Engineer: The target is an ArnR1-like winged helix-turn-helix domain-containing protein: MVVKRRSRLEVIMDIMFLIQSKGGKVKPTHILYGANLSHGVLKENLDFLISKDFIRRIGDDKRIFYEITKEGLSQINEFRRIQKFKNAFGID

The starting nanobody, numbered sequentially along its chain, is: QVKLEESGGGLVQAGRSLRLSCAASEHLSNILIMGWFRQAPGKERESVAVIIPISDETSYADSVKGRFTISRDNAKKTLYLQMNSLKPEDTAVYYCAAVLRRGSDKPSWGQGTQVTVSS

Predicted complex (target, then binder):
């Protein structure tokens, strides 16, 4: 199998689309398996998304969820536009 | 809409280098996607190199990989294309294009700068 490592952008898009598809709030294990990530890659990208205010961590120590913010919803629209232009620009 | 101005083109011998510049009227943090395109006489315009400013992800056409490098200077609002090991096949008008993070999906285009590579 010719497997190209997903770019950081592609991983971020997969995570955010997954959360949106589940109603905007999801458990970490759902992201881990649904976006096909390792624990390390998951932590790195969740930390990044939180730092950008695209998602927020909610709940307590026993029940942790990640929720899309208003800024995150706006960013999803930008990701769709980026994908459109990457396809139209013909670089893949 | 963003205004784009290319510079740095010219006549150069094969095997040599040029650096193109694209000065933007907007901070690059306001740009969704930005890149370099080229059009040779009698051919369709093709993408050369693209950057996504928020992530610094870059992509290159196969014909220029390893020879061309896209980069930027945020303070100067400028995108660059370093073109090394130039070949006659690289002869074209080179254009800068950008799409803003907010607003229309129509790209803004520069006027183009001619690059001519002689053997």
């Amino acid at each position: 199998m010719v497997v190209k490592r997903r770019s950081r952008l592609e991983v971020i898009m997969d995570i955010m689309f997954l959360i949106q598809s589940k109603g905007g709030k999801v458990k970490p294990t759902h992201i881990l398996y649904g976006a096909n990530l390792s624990h390390g890659v998951l932590k790195e990208n969740l930390d990044f998304l939180i730092s950008k205010d695209f998602i927020r961590r909610i709940g307590d120590d026993k029940r942790i969820f990640y929720e899309i913010t208003k800024e995150g919803l706006s960013q999803i629209n930008e990701f769709r536009r980026i994908q459109k232009f990457k396809n139209a620009f013909g670089i893949d | 809409q963003v205004k784009l101005e290319e510079s740095g083109g010219g006549l150069v011998q094969a095997g040599r280098s040029l650096r193109l510049s694209c000065a933007a009227s907007e901070h690059l943090s306001n740009i969704l996607i930005m890149g370099w395109f080229r059009q040779a006489p009698g051919k369709e315009r093709e993408s050369v190199a693209v950057i996504i400013p928020i992530s610094d992800e870059t992509s290159y056409a196969d014909s220029v990989k390893g020879r061309f490098t896209i980069s930027r200077d945020n303070a100067k609002k400028t995108l660059y294309l370093q073109m090394n090991s130039l070949k006659p096949e690289d002869t074209a008008v080179y254009y800068c294009a950008a799409v803003l993070r907010r607003g229309s999906d129509k790209p803004s285009w520069g006027q183009g700068t001619q690059v001519t590579v002689s053997s």

Analyst: All structures and binding outcomes here are predictions from modeled complexes, not measurements.

Engineer: Quick sanity check on V99I in the binder: gain, loss, or wash?

Analyst: A predicted wash, so the parent stays. This CDR3 residue rests against the target's F85 as either valine or isoleucine. The extra carbon seems to fit but finds no new partner.

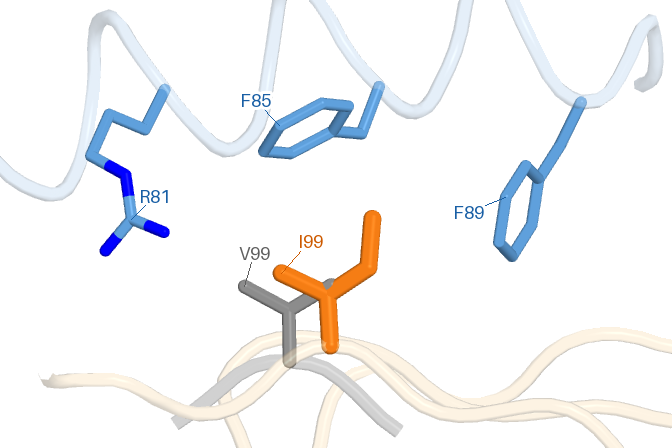
V99I near the target's R81, F85 and F89, with the old side chain gray, the new one orange and target residues blue. Dashes in these pictures mark polar contacts in a single prediction; the text follows the consensus of the predictions, so the two can differ.

Engineer: For binding, is the I33V mutant an upgrade or a downgrade?

Analyst: Neither; a sideways move in the prediction, and the parent stands. In CDR1, isoleucine touches the target's F85 and F89, while the shorter valine reaches only F85. The binder's F37 gains contact with F85 as L32 and D105 stop leaning on it, which may even things out.

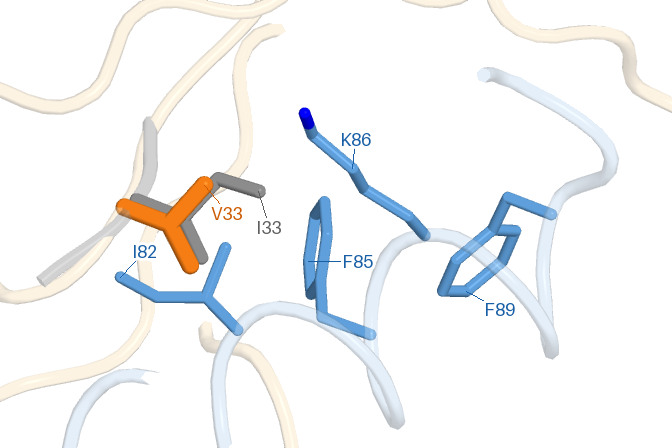
I33V with the target's I82, F85, K86 and F89.

Engineer: With R101F, is binding tightened or loosened?

Analyst: Seemingly neither, as modeled, so arginine stays. This CDR3 position gives up a salt bridge to the target's E78 and a backbone hydrogen bond to R81, and the ring lies against Q75 and E78. The binder's R102 may compensate by pairing with the target's E71.

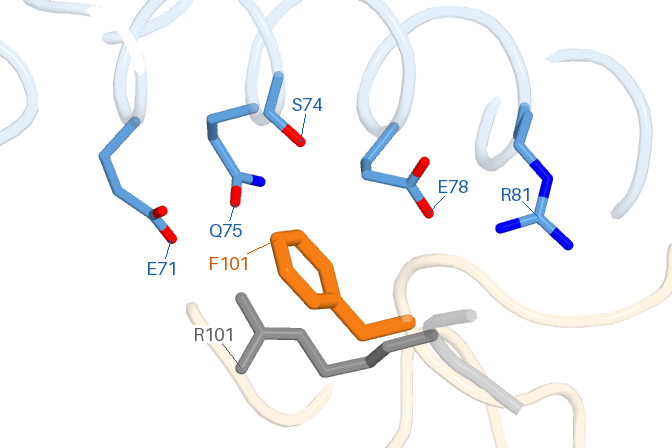
R101F with the target's E71, S74, Q75, E78 and R81.

Engineer: Is binding worse or better with L32R?

Analyst: Worse, by prediction, so it is dropped. This CDR1 leucine nestles among the target's E78, R81, I82 and F85. The mutant cannot be placed reliably, but a positive charge plausibly suits neither the hydrophobic side chains nor nearby R81.

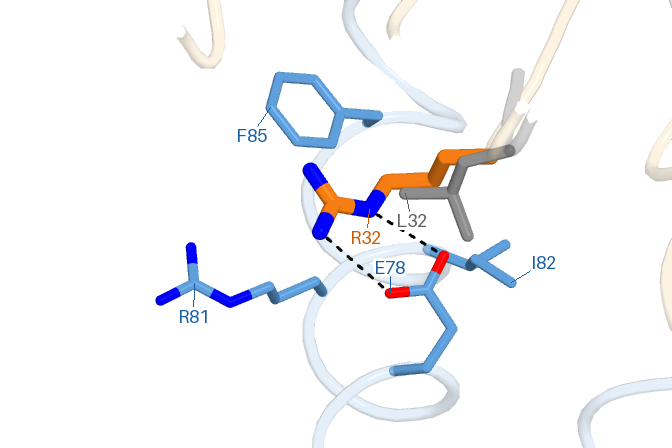
L32R with the target's E78, R81, I82 and F85.

Engineer: Does I54L together with G103M disrupt association with the target?

Analyst: No, association is predicted to improve, and this mutant becomes the parent. In CDR2, isoleucine only grazes the target's Q75, whereas leucine settles against its F48, K52, F54 and F79, a largely aromatic patch suited to a hydrocarbon side chain. In CDR3, position 103 goes from brushing the target's R81 to a backbone hydrogen bond with it. The binder's R101 also switches its salt bridge from E78 to E71. Neither substitution can take the credit alone.

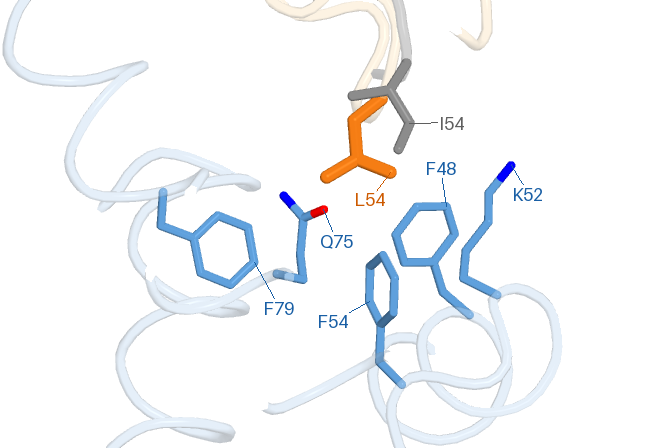
I54L with the target's F48, K52, F54, Q75 and F79.

Engineer: Quick check on L54P: gain, loss, or wash?

Analyst: A large predicted loss, so leucine stays. No dependable arrangement emerges for the complex. Proline probably lacks leucine's reach into the target's aromatic patch, and its ring may distort CDR2.

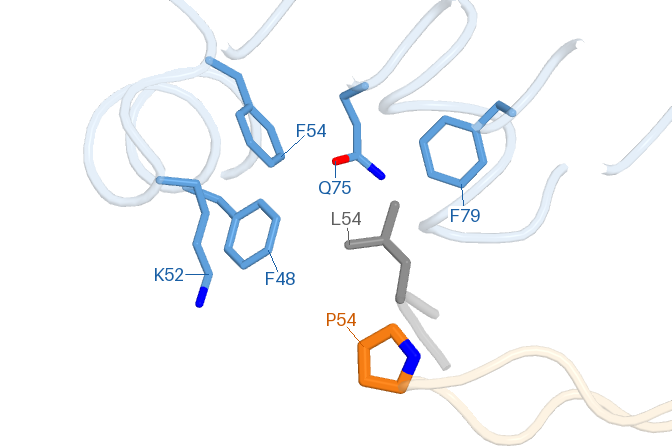
L54P with the target's F48, K52, F54, Q75 and F79.

Engineer: Is the mutant with I33P and D105H an upgrade or a downgrade?

Analyst: A steep predicted downgrade, and both are discarded. In the parent, I33 touches the target's F85, K86 and F89, while D105 in CDR3 forms salt bridges with R81 and K84. The mutant's placement is uncertain. Proline could strain CDR1 and histidine removes the negative charge, but their effects cannot be separated.

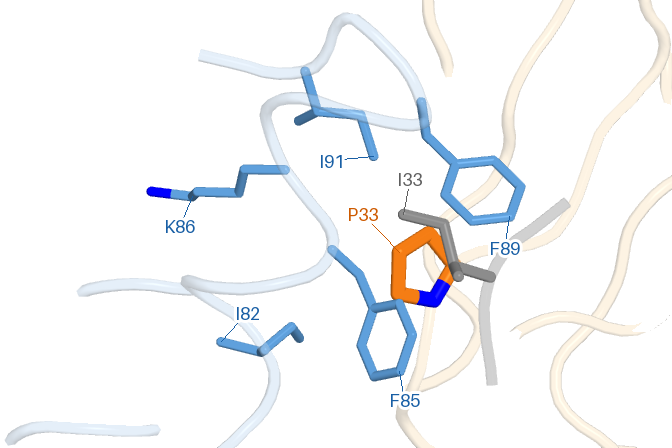
I33P with the target's I82, F85, K86, F89 and I91.

Engineer: With R101Q and D105Y, is binding tightened or loosened?

Analyst: Loosened, by the look of the prediction, so the parent remains. The binder's R101 loses its salt bridge to the target's E71 and its hydrogen bond to Q75, and D105 loses its bridges to R81 and K84. Both neutral replacements merely skim the surface. Lost charge pairing is a likely cause, though either substitution could dominate.

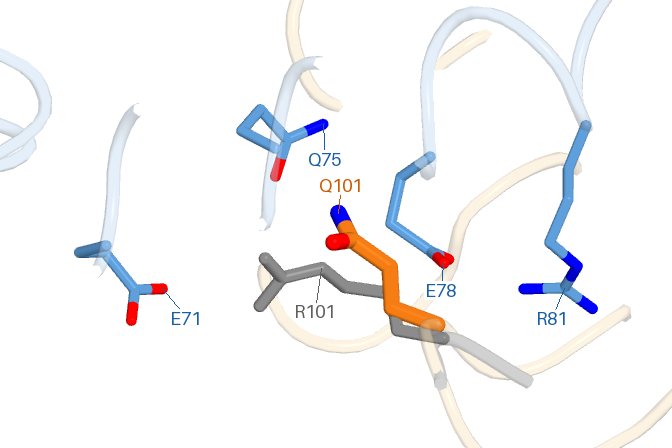
R101Q with the target's E71, Q75, E78 and R81.

Engineer: Is binding worse or better with E57D?

Analyst: Predicted to be much better, making this the new parent. In CDR2, glutamate hydrogen-bonds to the target's S7 and forms a salt bridge with K86. Aspartate gives up that bridge, keeps S7, lies against L9 and hydrogen-bonds to the backbone of R8 and L9. Those residues begin a helix, so the shorter acid probably caps its exposed amide groups. The binder's S55 also gains contact with R8, and S59 bonds to the backbone of the target's D92.

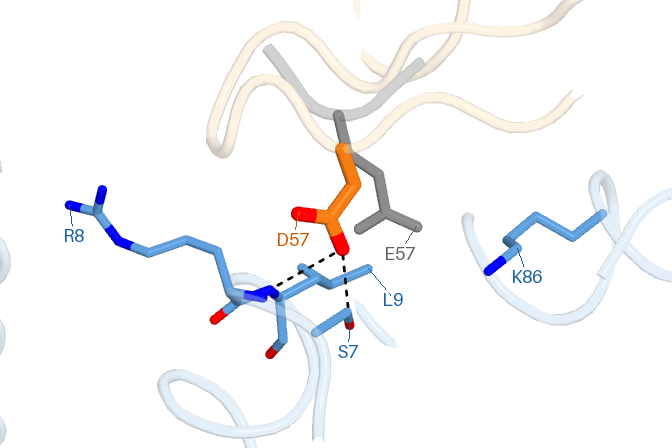
E57D with the target's S7, R8, L9 and K86.

Engineer: Does D57G disrupt the association?

Analyst: Yes, severely in the prediction, so aspartate stays. Glycine has no side chain to bond with the target's S7, R8 or L9 and makes no lasting contact. That supports the capping explanation, although added loop flexibility could contribute.

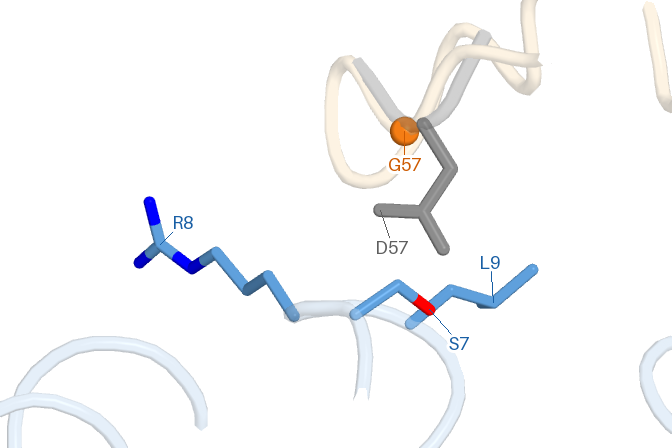
D57G with the target's S7, R8 and L9.

Engineer: Quick check on R101F in the current parent: gain, loss, or wash?

Analyst: A large predicted loss, and arginine stays. The ring again lies against the target's Q75 and E78, but now it replaces a salt bridge to E71 and a hydrogen bond to Q75. The binder's L54 also slips off the target's F48. The contacts do not fully explain the size of the drop, but a substitution tolerated in one parent can evidently be costly in another.

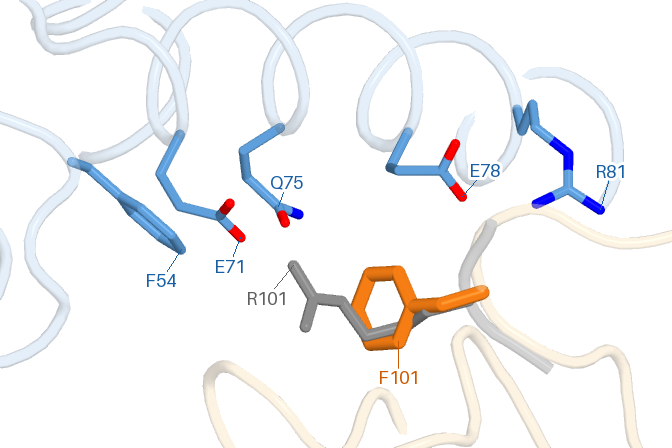
R101F with the target's F54, E71, Q75, E78 and R81.

Engineer: Is the I33W mutant an upgrade or a downgrade?

Analyst: A predicted downgrade, so it is set aside. Tryptophan keeps the target's F85 but loses F89. Valine did that without penalty, so the difference may be bulk displacing the neighbors: here the binder's framework residue S47 also loses its hold on F89, including a hydrogen bond to that residue's backbone.

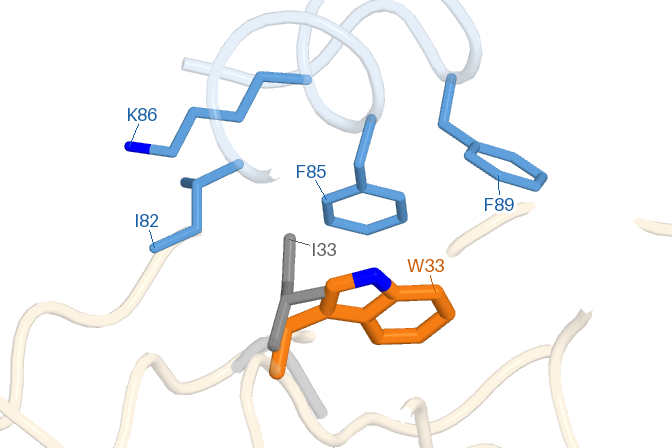
I33W with the target's I82, F85, K86 and F89.

Engineer: With L54T, is binding tightened or loosened?

Analyst: Greatly loosened, as modeled, so the parent is kept. Leucine here touches the target's F48, K52, F54 and Q75, while the smaller, polar threonine finds no consistent partner. The binder's S55 also leaves R8 and L9, and D57 loses its bond to S7, suggesting that leucine steadies this stretch of CDR2.

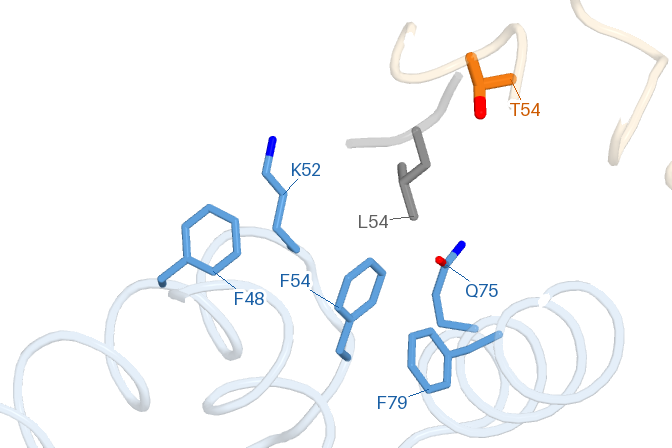
L54T with the target's F48, K52, F54, Q75 and F79.

Engineer: Is binding worse or better with S59R and S104I?

Analyst: Predicted to be worse, so neither is retained. In CDR2, S59 sits against the target's I91 and hydrogen-bonds to the backbone of D92, whereas arginine only brushes G90 and I91. Position 104 in CDR3 keeps its backbone bond to the target's R81. The contacts hint that arginine is too long here, but the paired change leaves that unproven.

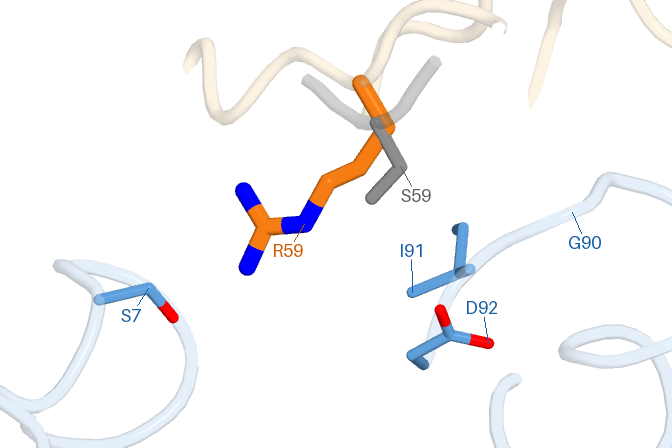
S59R with the target's S7, G90, I91 and D92.

Engineer: Does L54Y with S55E disrupt the association?

Analyst: Yes, the predicted disruption is large, and the parent stands. The mutant has no trustworthy modeled fit. Tyrosine may be too big for leucine's place in the aromatic patch. Glutamate puts a charge where serine rests against the target's R8 and L9, and right beside the binder's acidic D57. Either or both could be responsible.

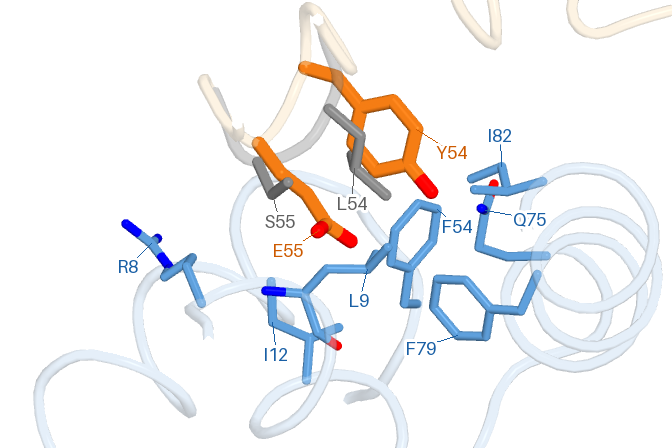
L54Y and S55E laid onto the parent's pose, with the target's R8, L9, I12, F54, Q75, F79 and I82.

Engineer: Quick check on S55T: gain, loss, or wash?

Analyst: A predicted gain, and it becomes the parent. Both serine and threonine lie against the target's R8 and L9, so no new partner explains it. The added methyl may fit more snugly or stiffen CDR2 while preserving the hydroxyl.

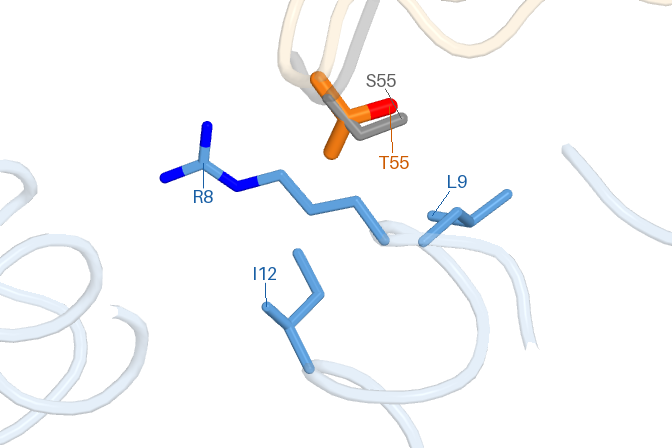
S55T with the target's R8, L9 and I12.

Engineer: Is the K106E mutant an upgrade or a downgrade?

Analyst: Neither; a predicted sideways move, so lysine stays. This CDR3 position has no persistent contact with the target in either form, which probably explains why reversing its charge matters so little.

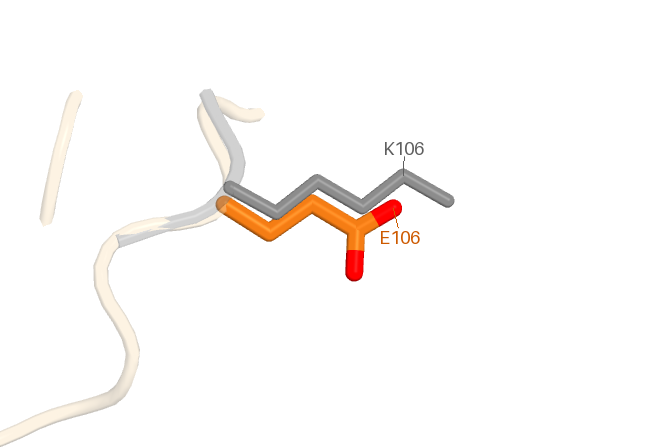
K106E, with no target residue close enough to be drawn.

Engineer: Which design is best overall?

Analyst: The one carrying I54L, S55T, E57D and G103M, predicted to bind far better than the start, with a confidently modeled interface. Its sequence is: QVKLEESGGGLVQAGRSLRLSCAASEHLSNILIMGWFRQAPGKERESVAVIIPLTDDTSYADSVKGRFTISRDNAKKTLYLQMNSLKPEDTAVYYCAAVLRRMSDKPSWGQGTQVTVSS

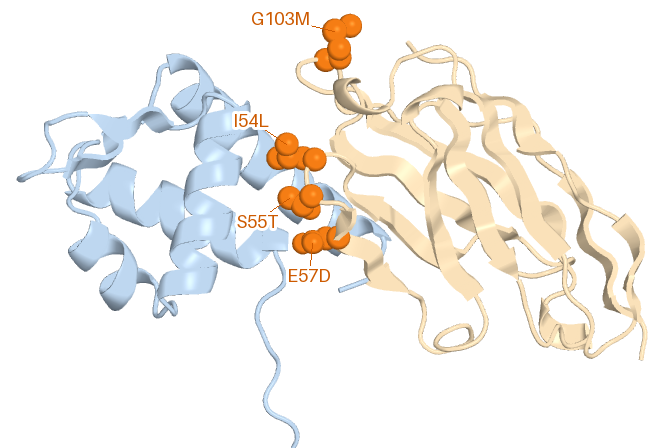
The final complex, with the target pale blue, the binder pale orange and side chains that differ from the start as orange spheres.

Engineer: What does this target want from a binder?

Analyst: In CDR2, the predictions favor leucine at 54 for the target's F48, F54 and F79, threonine at 55 against R8 and L9, and aspartate at 57 to bond with S7 and the start of the adjoining helix. Serine at 59 appears to suit the target's I91 and D92.

They also favor moderately sized hydrophobic residues at binder positions 32, 33 and 99 around the target's F85, with F37, S47 and V50 covering F89. In CDR3, the preferred design has arginines at 101 and 102 facing the target's Q75 and E71, and aspartate at 105 facing R81 and K84. Positions 100, 103 and 104 hold R81 through their backbones, so their side-chain needs are less clear.

The predictions argue against arginine at 32, tryptophan at 33, proline or threonine at 54, glycine at 57, and phenylalanine at 101 in the improved design. Proline at 33, tyrosine at 54, glutamate at 55, arginine at 59 and removing the charge at 105 are also suspect, though each appears only alongside another substitution.